A minibinder against a RimI-like acetylase

The binder covers a patch of the ribosomal protein S18 acetylase RimI-like enzyme from Streptosporangiaceae where a helix, neighboring strands and loops meet. This surface offers aromatic and small nonpolar side chains alongside exposed backbone. Every effect on binding described here is a prediction, drawn from structures that are themselves computed rather than measured.

The target sequence is: MGCVEDTVNGGASVKVRAATVDDIPELVRLREILDRRMRADEGGYPVYDGWQEAYARSLRERMGAPDVAVFVIDRPDGDGLAACGMGFIYERFPGPVLPDGRFGYVLGMTTDPAYRRRGYGRAILEALLDWYRANGVRRVDLHATSDGEPLYRAFGFDAHYPALTWVDPAP

The starting binder, 79 residues long, is: SLEERFGLSPSQARALARAMALFPGNEDILKNYLKAFRLANSAPEAVREQAYRNVGYELRRAGASDAQTERLVREVRES

Predicted starting complex, target first:
Amino acid sequence: MGCVEDTVNGGASVKVRAATVDDIPELVRLREILDRRMRADEGGYPVYDGWQEAYARSLRERMGAPDVAVFVIDRPDGDGLAACGMGFIYERFPGPVLPDGRFGYVLGMTTDPAYRRRGYGRAILEALLDWYRANGVRRVDLHATSDGEPLYRAFGFDAHYPALTWVDPAP
Amino acid sequence: SLEERFGLSPSQARALARAMALFPGNEDILKNYLKAFRLANSAPEAVREQAYRNVGYELRRAGASDAQTERLVREVRES
Repeated sequence: MGCVEDTVNGGASVKVRAATVDDIPELVRLREILDRRMRADEGGYPVYDGWQEAYARSLRERMGAPDVAVFVIDRPDGDGLAACGMGFIYERFPGPVLPDGRFGYVLGMTTDPAYRRRGYGRAILEALLDWYRANGVRRVDLHATSDGEPLYRAFGFDAHYPALTWVDPAP
Repeated sequence: SLEERFGLSPSQARALARAMALFPGNEDILKNYLKAFRLANSAPEAVREQAYRNVGYELRRAGASDAQTERLVREVRES
């Protein structure tokens, strides 16, 4: 007896997979969507020329590294990606809460607007947390957009202290 | 033995031994081989595939050709 793979959201099966270098053009496109959204929300900021090539190059160089995960969902009705998300593992000095000093950071969580509200963000976040668990990483941070915050809180993310940013004002 | 030292099956130990013969003392390769073995039966597919990718990444970083990397990663996957 085989199991039929269904989603709780009533759609086709959601399959999260590890990205390959062939996905890089679509990862760049999804990053553009996210960045435009963040700039519109935050009152605009300058954009570095050539960032797409730098991003693509970094993905090509780092995507297979043990401290990076890039997970994606294919579009169900054509070529390309519907969603992506990324995780980093970084190190701090060991301490009583984290004896190995390892922390996680989730970033780049993006769903193509045409494919929103299909559980894709949830599925990618689940895969990232599974990946962190498999790597022994027990604390994971992120910066939540207002749209993403309800999802992250449902997974138990919480804000204990405000995150603060310094931008060097020097020319 | 690698089986005794790391609790590996005979096929896993053979795979690791080949990598260690080619890249002696490489702790990153060792660590990532052991991680892939641990996750093979305990992790979702996407996470397992990432672990195999990590093995290939470290092999290439140590100087393996694409052909060597493909062969070695296939052996890990099949062990």

From the binder's third helix, K35, R38 and L39 meet target A134 and N135. Binder P44, A46 and V47 lie against target V16, R17, F71, D130 and W131. Along the binder's fourth helix, Q50, R53 and N54 hydrogen-bond to target backbone at A19, M63 to A65 and V68, while Y57 and E58 rest on the loop around target P66. Substitutions are always in the binder, and each variant is built on and compared with the best design so far.

Q50M+R53Y is predicted to be neutral. Binder Q50 bonds to the backbone of target M63 and V68, whereas methionine makes only nonpolar contacts, with A18, A69, F71 and W131. Tyrosine gives up the arginine's bond to target A19 and leans on M63 and G64. Added packing may offset the lost hydrogen bonds, and the starting design stays.

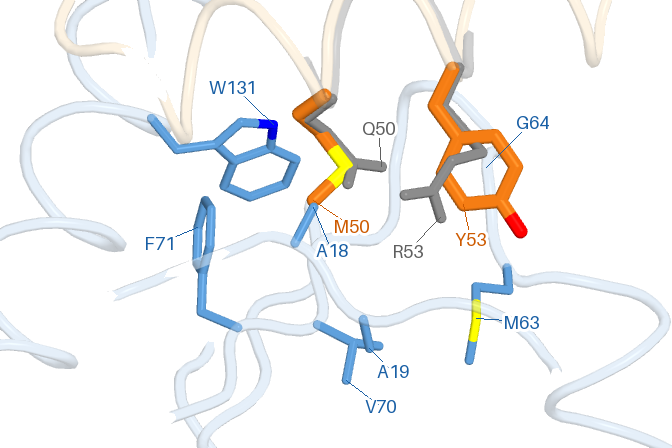
Q50M+R53Y near target A19, M63, F71 and W131, with old side chains in gray, new ones in orange and target residues in blue. Dashes in these pictures mark polar contacts in a single prediction; the discussion ignores those that don't recur across predictions.

N54D+Y57F is predicted to be severely damaging. Originally, binder N54 bonds to the backbone of target G64 and A65, and Y57 covers G64 to P66. The variant cannot be placed reliably, so its contacts are unknown. Aspartate lacks the hydrogen-bond donor of asparagine and phenylalanine lacks the hydroxyl of tyrosine, and either loss could matter.

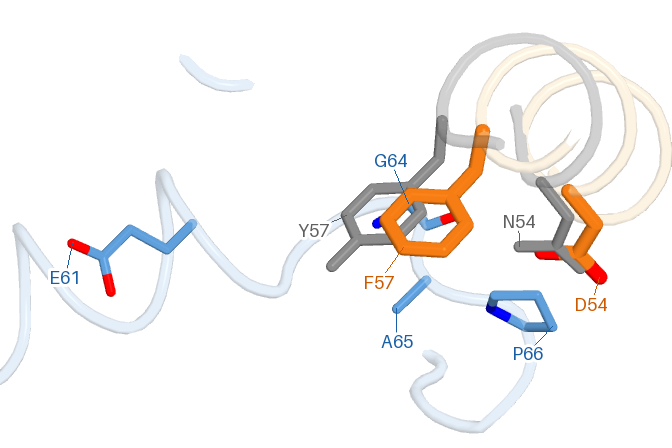
N54D+Y57F beside target E61, G64, A65 and P66.

The calculation strongly disfavors N32V+Q50P. Binder N32 only grazes target P66, but Q50 is central to the interface, and no dependable complex emerges once both change. Proline cannot donate hydrogen bonds and tends to disrupt helices, which makes it the likelier cause, though the pairing leaves this open.

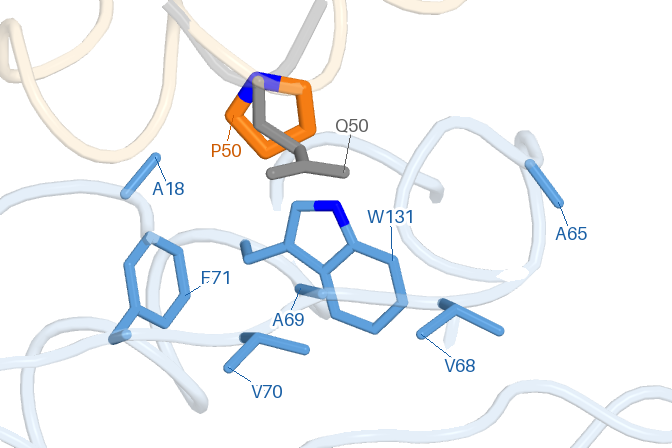
Q50P among target A18, V68, A69, F71 and W131.

R38P+N54Q is predicted to bind far worse. It replaces the residues that bond to target backbone at A134 and at G64 and A65, and the binder's position becomes uncertain. Proline may distort the third helix, or the longer glutamine may overshoot the loop that asparagine reaches.

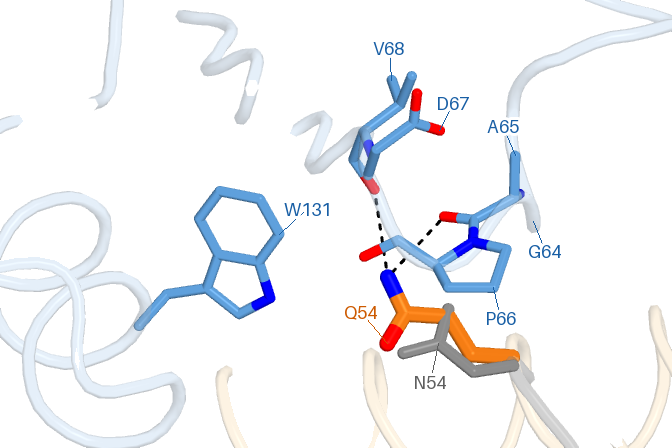
N54Q next to target G64, A65, P66 and V68.

For L39F+V47K, the predicted effect is strongly deleterious. Binder L39 rests on target A134, and V47 fits against D130 and W131. The variant has no trustworthy binding geometry. Although lysine might seem a good partner for D130, both new side chains are larger and may crowd this close approach to the target helix.

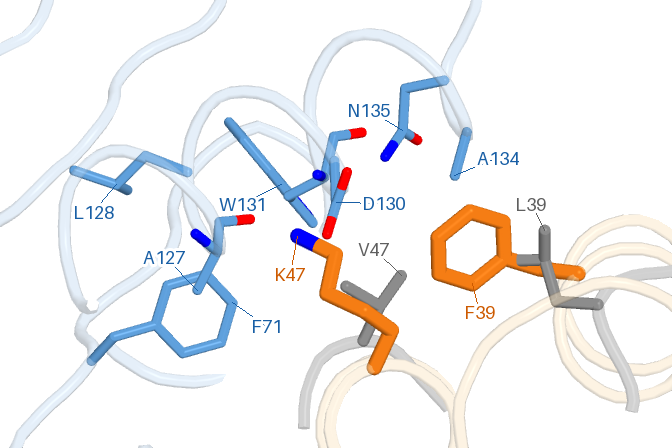
L39F+V47K laid onto the earlier design's pose, near target D130, W131 and A134.

N54T is predicted to be advantageous. Threonine keeps the asparagine's bond to target G64 and its contact with P66, but drops the bond to A65. Nearby, binder Q50 gains contact with target F71 and loses its bond to M63, while binder E58 eases away from P66. A compact side chain with both a hydroxyl and a methyl group may seat the helix better, even with fewer hydrogen bonds. This becomes the best design so far.

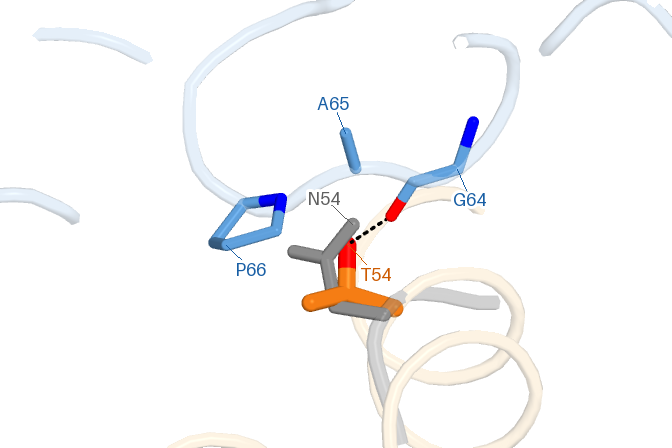
N54T against target G64, A65 and P66.

Q12N+R53Q is favored by the calculation. Binder position 12 makes no lasting target contact with either residue, and glutamine at 53 retains the arginine's backbone bond to target A19. That bond evidently needs no positive charge, but the contacts do not explain the gain. Both substitutions are carried forward.

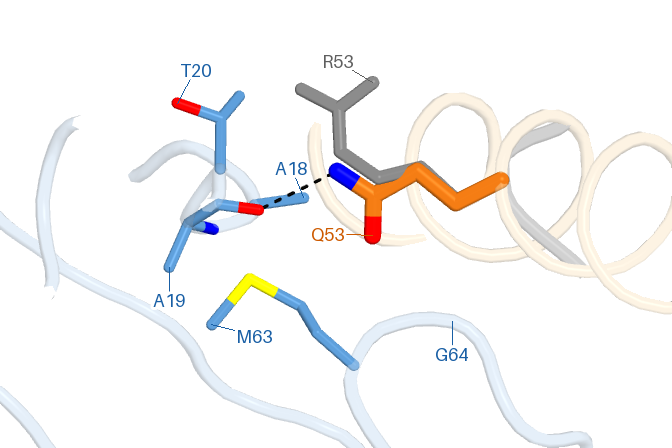
R53Q near target A18, A19, T20, M63 and G64.

Q50D+Y57R is predicted to be highly damaging. By now binder Q50 bonds to target V68 and W131 and lies against A69 and F71, while Y57 still covers G64 to P66. The variant finds no convincing placement. Aspartate would put a short, negative side chain into a partly nonpolar pocket, and arginine removes a flat ring from the loop, so either may be responsible.

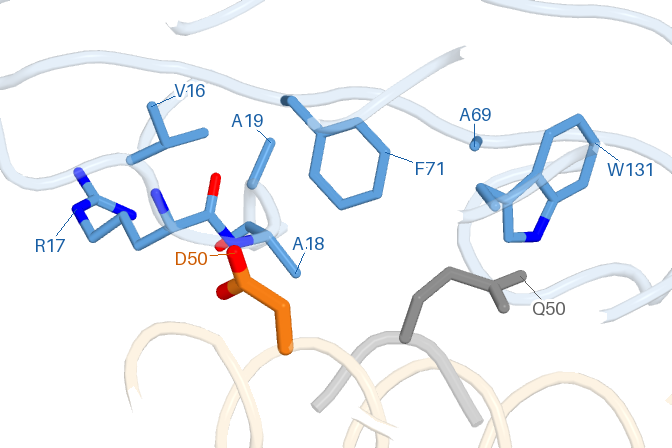
Q50D laid onto the earlier design's pose, near target A18, A69, F71 and W131.

L39A+E49S is predicted to bind worse. Alanine loses the leucine's contact with target A134, while serine, like the glutamate before it, only brushes A18. Elsewhere, binder E45 loses a salt bridge with target K15, and binder K35 comes close to the like-charged target R102. Lost packing and poorer electrostatics could both contribute.

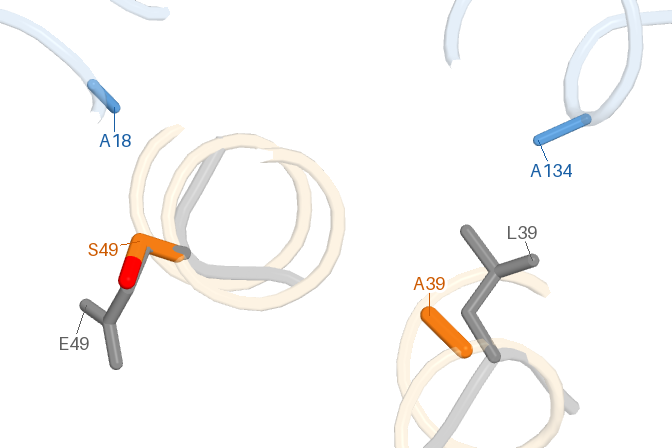
L39A+E49S with target A134 and A18.

The prediction for N32Q+Q50K is beneficial. Binder position 32 remains at the fringe of target P66. Lysine at 50 preserves the glutamine's contacts with target A69, F71 and W131 and its bond to V68. It gives up the hydrogen bond to W131 but adds bonds to the backbone of M63, G64 and A65. Binder Q53 also settles against target M63 and G64, while A46 leaves R17.

Lysine plausibly suits this pocket because its hydrocarbon stem can lie along nonpolar groups while its positive tip donates hydrogen bonds to backbone carbonyls. The contacts point to Q50K, though it is not tested alone, and the pair joins the best design so far.

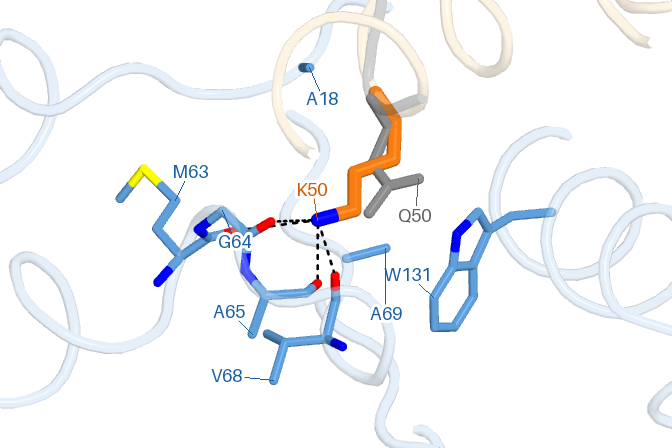
Q50K surrounded by target M63, G64, A65, V68, A69 and W131.

E49Q is predicted to be tolerated, with little change either way. Where glutamate scarcely reaches target A18, glutamine bonds to its backbone and contacts R17. Extra contacts at an exposed edge may add little, since they compete with water. The binder keeps E49.

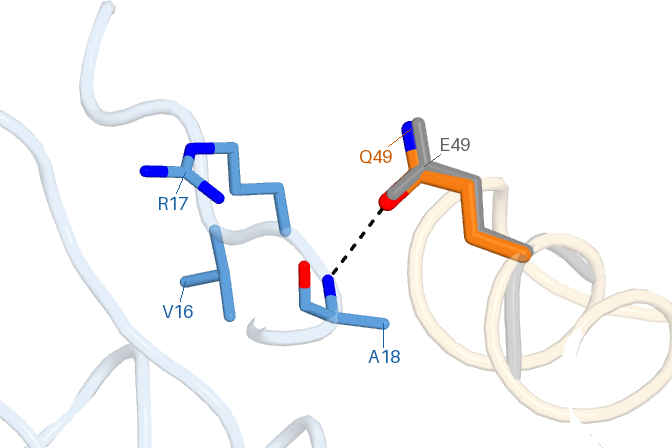
E49Q alongside target V16, R17 and A18.

K35S+K50F is predicted to bind much worse. Serine loses the hydrogen bond from binder K35 to target N135. Phenylalanine fills the pocket by target A69, F71 and W131 but makes none of the backbone bonds of K50, and binder Q53 loses contact with target M63 and G64. Packing seems a poor replacement for the lysine's network, although K35S may share the cost.

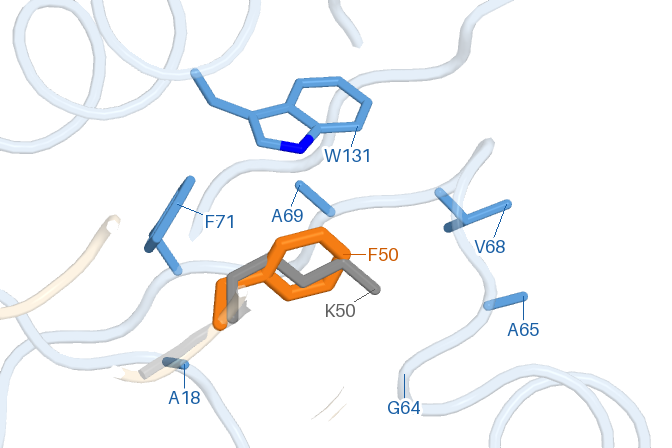
K50F among target G64, V68, A69, F71 and W131.

Q53I+E58K is heavily disfavored by the calculation. Binder Q53 bonds to target A19 and lies against M63 and G64, whereas isoleucine only skims A18 to T20 and G64. Lysine at 58 makes firmer contact with target P66 than glutamate does. The lost bond and packing at 53 offer a likely explanation, but the charge reversal may also count.

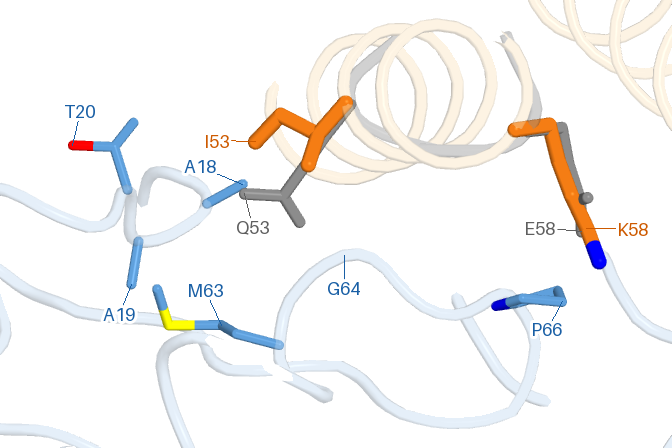
Q53I+E58K near target A19, M63, G64 and P66.

With R38K, the predicted effect is neutral. Binder R38, which bonds to target A134 in the starting design, now only grazes it, and lysine makes no persistent contact. There appears to be little to lose here, and R38 is retained.

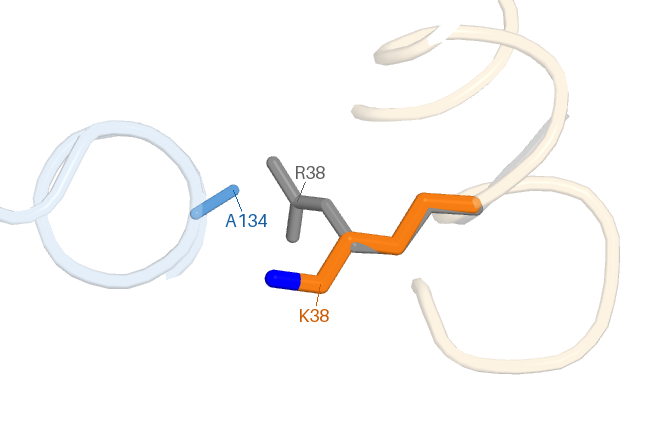
R38K near target A134.

K50E is predicted to be severely deleterious. Lysine ties together the backbone of target M63, G64, A65 and V68, and with glutamate the binder can no longer be positioned reliably. This single substitution isolates the importance of position 50. A carboxylate cannot donate hydrogen bonds and is probably repelled by the carbonyl oxygens that suit lysine.

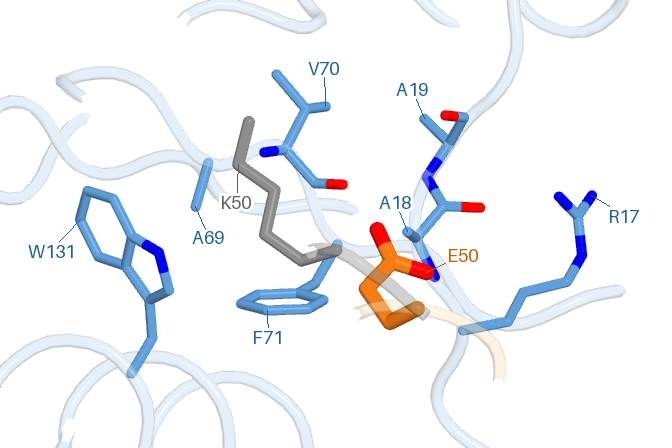
K50E laid onto the earlier design's pose, near target A18, A69, F71 and W131.

The best design overall carries Q12N+N32Q+Q50K+R53Q+N54T. It is predicted to bind far better than the starting design, and its interface is modeled with confidence.

Its sequence is: SLEERFGLSPSNARALARAMALFPGNEDILKQYLKAFRLANSAPEAVREKAYQTVGYELRRAGASDAQTERLVREVRES

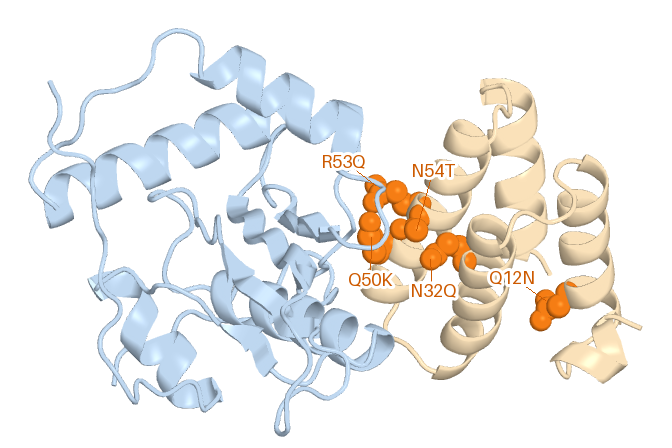
The whole final complex, with the target in pale blue, the binder in pale orange and side chains that differ from the start as orange spheres.

Against this target, the predictions favor a binder that combines backbone hydrogen bonds with close packing. Binder position 50 does best with lysine, passing target F71 and W131 to reach the M63 to V68 loop. Threonine at 54 suits target G64 and P66, and glutamine at 53 links A19 with M63 and G64. Around this core, the favored design keeps binder Y57 over the loop, compact P44, A46 and V47 against the target's helix and neighboring residues, L39 on target A134 and K35 bonded to N135. Binder positions 38 and 49 accept conservative changes.

The calculations argue most directly against negative charge at binder position 50. From paired substitutions, they also caution against prolines in the contacting helices, larger residues at 39 and 47, shortened ones at 35 and 39, phenylalanine at 50, isoleucine at 53, aspartate or glutamine at 54, and replacing Y57.